# An antibody Fv against a helical surface

The binder covered a mostly helical surface, part polar and part hydrophobic, on a histidine kinase/HSP90-like ATPase domain-containing protein from Alphaproteobacteria. All structures were computer models, and effects on binding were predicted from them rather than measured.

Target sequence: MQYSSELIHTMRQALETVMASVPAHQSVFGLKAAVAECILNAAAHGQTSYDGLVSSASDQIQAIVAMLT

Starting Fv: VH: QVQLVQSGAEVKKPGASVKVSCKGSGYTFTDAVIHWVRQAPGQRLEWIGEIQPEEGETKYNQKFKGRVTLTVDISASTAYMELSSLRSEDTAVYYCARVKFDLPTDTLDVIWGQGTLVTVSS VL: DVVMTQSPLSLPVTPGEPASISCRSSQSYVHGDGKYYLNWYLQKPGQSPQLLIYGASNRASGVPDRFSGSGSGTDFTLKISRVEAEDVGVYYCMQSDGDSWTFGQGTKVEIK

Numbering is sequential along each chain. Binder residues carry H: (heavy) or L: (light), and target residues have no prefix. Each mutant was made from the running best and compared with it.

## The target's N-terminus and the Q13/Y50 patch

The first swap was V to N at position H:33, in CDR-H1, where valine only grazed Q2, Y3 and S5. The modelled interaction got much stronger, and this mutant became the running best. Asparagine rested against Q2 and hydrogen-bonded to S5, suggesting that a small amide suited this polar corner better than a hydrocarbon.

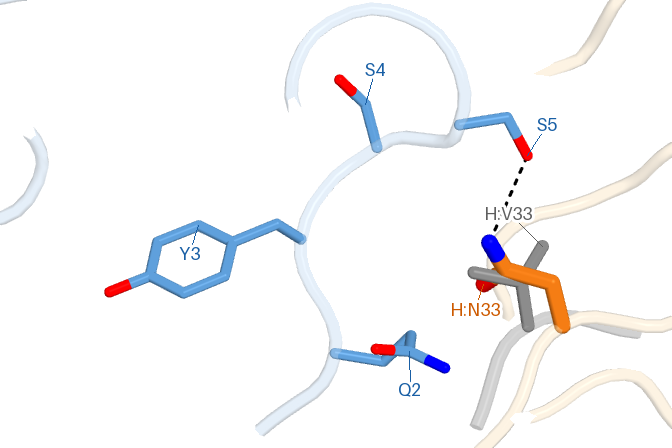
V to N at H:33 beside Q2, Y3, S4 and S5, with the old side chain gray, the new one orange and target residues blue. Throughout, dashed lines are the polar contacts of just the one model drawn; only those that persist from model to model count as bonds in the text.

In CDR-L1, H to Y at position L:31 replaced a ring lying against Q13 and Y50. This mutant ranked far worse. Tyrosine touched the same residues, so the contacts did not explain the loss.

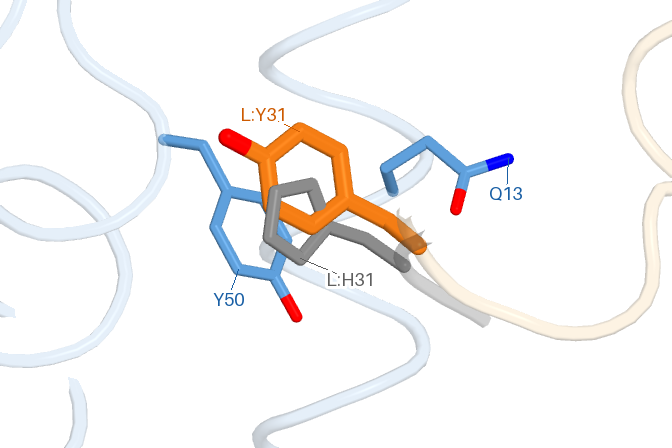
H to Y at L:31, with Q13 and Y50.

## Heavy-chain carboxylates

The swap of D to W at position H:106, in CDR-H3, removed an aspartate that lay against K32 and formed a salt bridge with it. A large predicted loss followed. The mutant could not be placed reliably on the target, perhaps because a bulky neutral ring could not replace the charge pair.

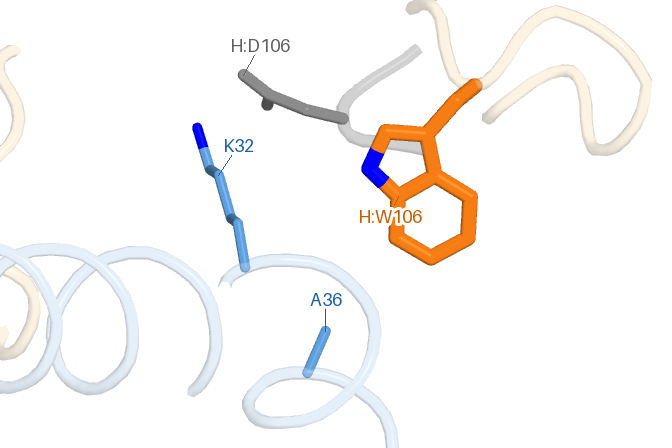
D to W at H:106, overlaid on the earlier pose near K32 and A36.

In CDR-H2, E to H at position H:50 changed a hydrogen-bond partner of S5. The modelled interaction became much weaker. No dependable binding geometry emerged; the shorter histidine may have been unable to meet the serine hydroxyl as glutamate had.

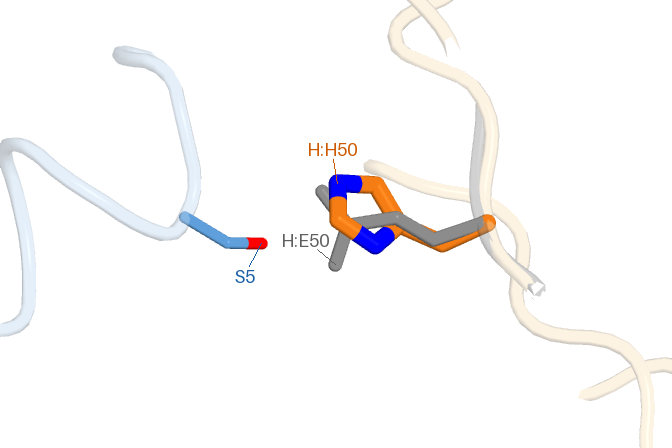
E to H at H:50, overlaid on the earlier pose near S5.

## CDR-H3 and the rim of CDR-H1

With P to N at position H:104, CDR-H3 gave up a proline nestled against A36, E37 and L40. The mutant ranked worse. Asparagine hydrogen-bonded to E37, but the packing disappeared, as did a hydrogen bond from H:D31 to the backbone of M1. The polar contact apparently did not make up for proline's fit and rigidity.

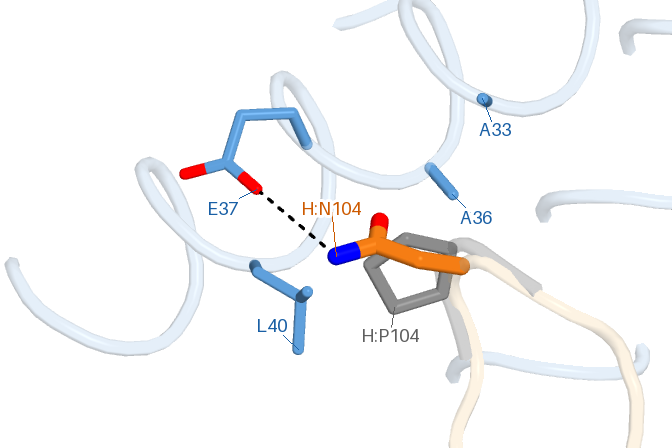
P to N at H:104, with A33, A36, E37 and L40.

Next, P to W at position H:104 altered the same contact with A36, E37 and L40. It was predicted to be strongly deleterious. The arrangement of the complex became uncertain, plausibly because tryptophan needed more room than the compact proline ring.

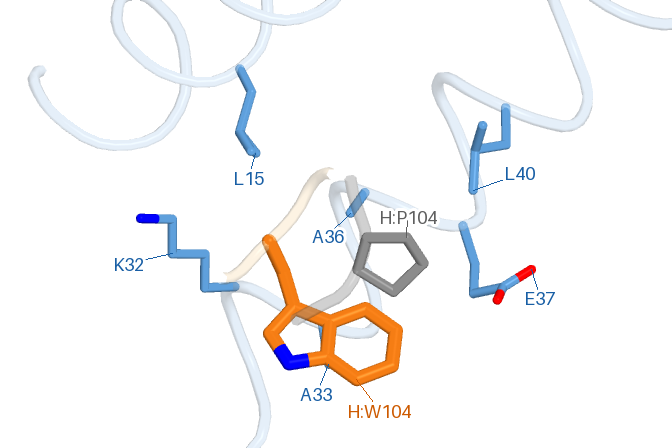
P to W at H:104, with L15, K32, A33, A36, E37 and L40.

In CDR-H1, T to L at position H:30 changed a residue that only brushed Q2. The predicted loss was large. Leucine also brushed Q2, and the H:D31 bond to M1 was lost, but such modest changes did not explain the size of the effect.

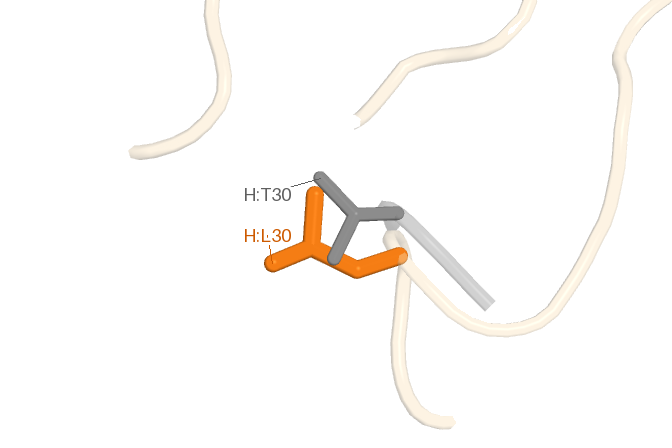
T to L at H:30, with no target residue near enough to draw.

Back in CDR-H3, D to K at position H:106 reversed the charge of the residue paired with K32. This mutant ranked far worse. Its placement was unresolved. Repulsion from K32 may have contributed, although the loss of the salt bridge was the explanation that also fitted tryptophan.

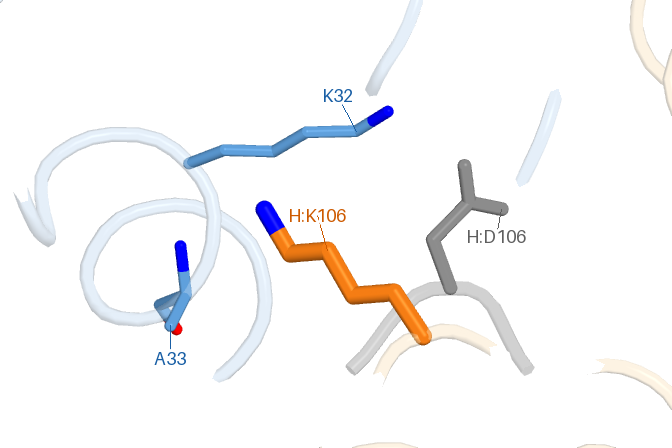
D to K at H:106, overlaid on the earlier pose near K32 and A33.

The swap of L to N at position H:103 replaced a leucine seated among M11, R12, L15, A36, I39 and L40. The modelled interaction weakened sharply, and no trustworthy complex was obtained. Asparagine, though similar in size, would probably have had to shed water in this largely hydrophobic pocket with little in return.

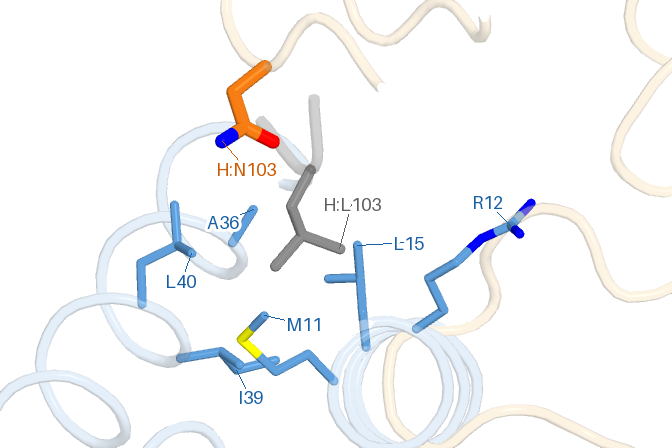
L to N at H:103, overlaid on the earlier pose among M11, R12, L15, A36, I39 and L40.

## The surfaces around E16 and L40

In CDR-L1, Y to D at position L:36 replaced a tyrosine that leaned on R12 and E16 and made a backbone hydrogen bond to R12. The swap was predicted to be about neutral and was not kept. Aspartate made no persistent target contact; elsewhere, H:K59 gained packing against E6 and H:D106 lost its packing against K32. The aromatic ring seemed dispensable.

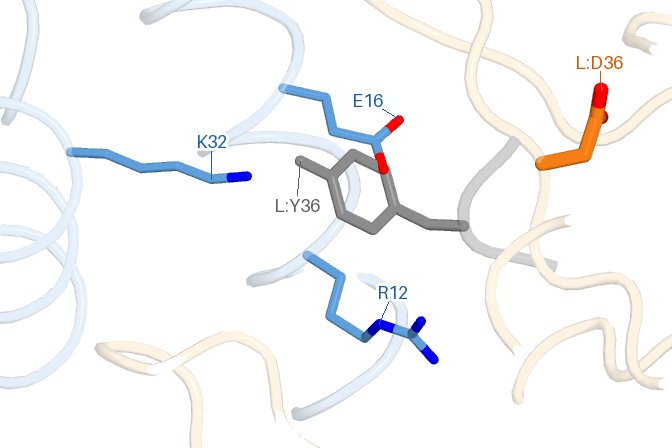
Y to D at L:36, with R12, E16 and K32.

In CDR-H3, P to L at position H:104 put an aliphatic chain where proline had met A36, E37 and L40. It ranked far worse. The model settled on no reliable arrangement, suggesting that hydrophobicity alone was insufficient here.

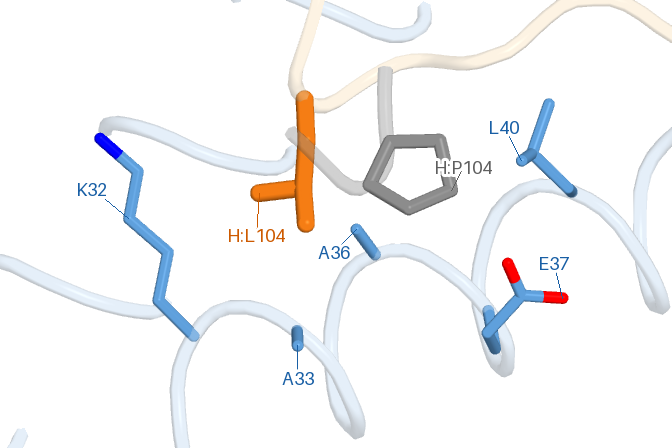
P to L at H:104, with K32, A33, A36, E37 and L40.

The swap of G to K at position L:32 added a side chain where CDR-L1 had just skimmed E16. The result was a large predicted loss. Despite the prospect of pairing with E16, the mutant had no well-defined binding mode. The loop may have needed glycine's small size or backbone freedom.

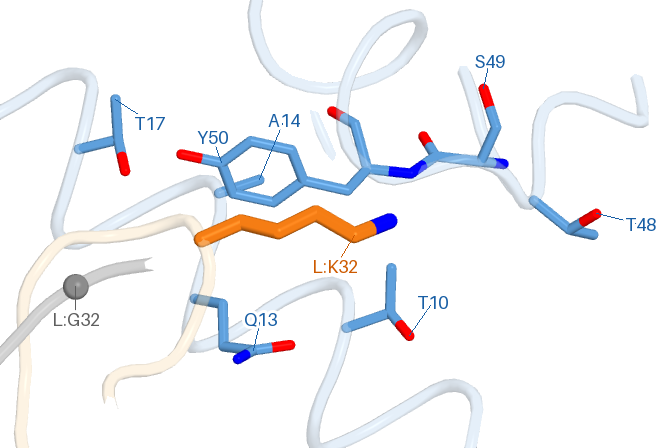
G to K at L:32, overlaid on the earlier pose near target residues including Q13, A14, T17 and Y50.

With P to I at position H:104, a beta-branched residue replaced the proline against A36, E37 and L40. The modelled interaction got much weaker, and the Fv's position was uncertain. Since polar, aromatic and aliphatic replacements had all lost ground, proline's compact shape and constrained backbone were the likely common factor.

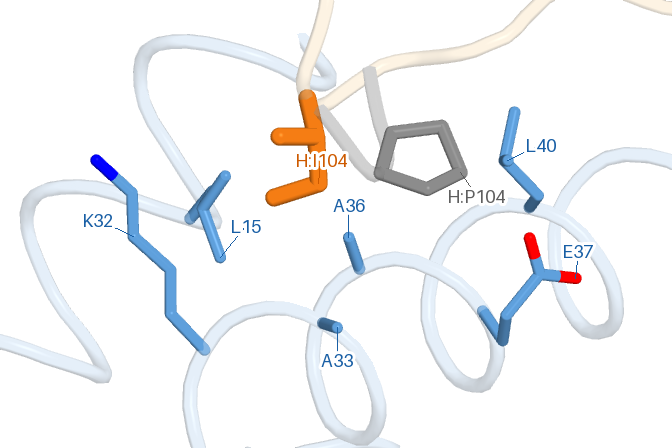
P to I at H:104, with L15, K32, A33, A36, E37 and L40.

## The light chain along the first helix

In CDR-L3, S to D at position L:96 replaced a serine hydrogen-bonded to H9. This mutant ranked better and became the running best, retaining H:N33. Aspartate made a backbone hydrogen bond to H9, and L:Y29 came to rest against Q13. A carboxylate may have suited the neighboring histidine. The H:D31 bond to M1 vanished here too, so it was apparently not essential.

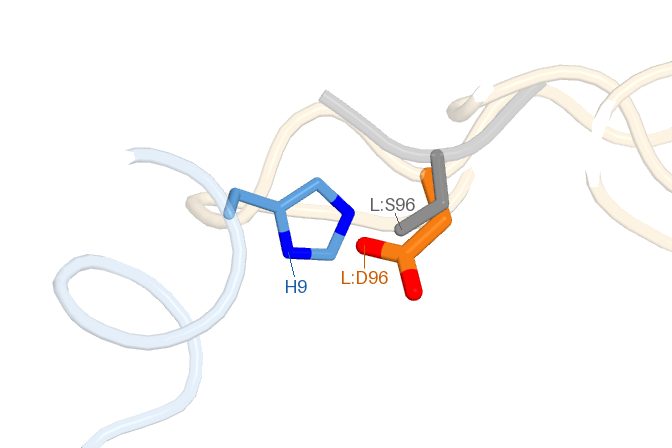
S to D at L:96, with H9.

Next door, D to Y at position L:97 changed a residue in only glancing contact with H9. It was predicted to be strongly deleterious. Tyrosine found no lasting partner on the target, and the contacts left the large effect unexplained.

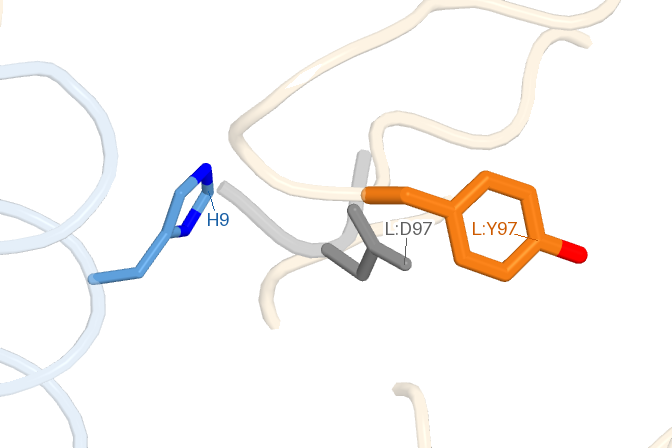
D to Y at L:97, with H9.

In CDR-L1, Y to N at position L:36 replaced a ring that, in the running best, lay against E16. A predicted gain made this the new running best. Asparagine packed against R12, made a backbone hydrogen bond to it, and hydrogen-bonded to Q13 and E16, while L:Y29 lost its contact with Q13. The neutral amide could donate hydrogen bonds, which probably suited the acidic E16 better than aspartate had.

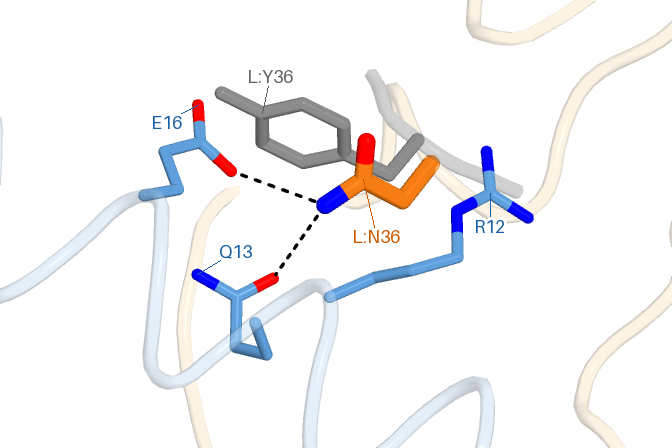
Y to N at L:36, with R12, Q13 and E16.

## The interface as a whole

The overall best design combined V to N at H:33, S to D at L:96 and Y to N at L:36. It ranked far better than the start, and its interface was predicted with confidence.

Final Fv: VH: QVQLVQSGAEVKKPGASVKVSCKGSGYTFTDANIHWVRQAPGQRLEWIGEIQPEEGETKYNQKFKGRVTLTVDISASTAYMELSSLRSEDTAVYYCARVKFDLPTDTLDVIWGQGTLVTVSS VL: DVVMTQSPLSLPVTPGEPASISCRSSQSYVHGDGKNYLNWYLQKPGQSPQLLIYGASNRASGVPDRFSGSGSGTDFTLKISRVEAEDVGVYYCMQDDGDSWTFGQGTKVEIK

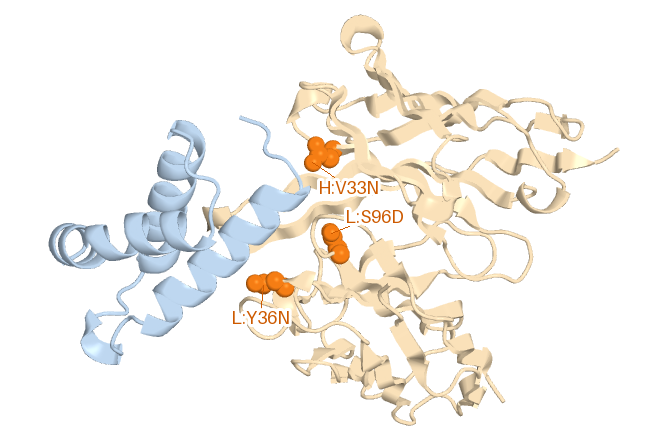
The final complex, with the target pale blue, the binder pale orange and side chains that differ from the start as orange spheres.

The predictions favored a hydrophobic center built by CDR-H3: leucine at H:103 between the helices and proline at H:104 against A33, A36 and L40, flanked by aspartate at H:106 paired with K32. H:F101 against I8 and R12, H:Q52 bonded to the Q2 backbone, and H:K59 paired with E6 were also present, though never varied.

Around that center, the models preferred polar side chains matched to polar partners: asparagine at H:33 for Q2 and S5, glutamate at H:50 for S5, aspartate at L:96 for H9, and asparagine at L:36 for R12, Q13 and E16. They disfavored making H:103 polar, replacing H:P104, or removing the carboxylates at H:50 and H:106. They also favored keeping H:T30, L:H31, L:G32 and L:D97, where each larger side chain tried brought a large predicted loss, even when the original had hardly touched the target.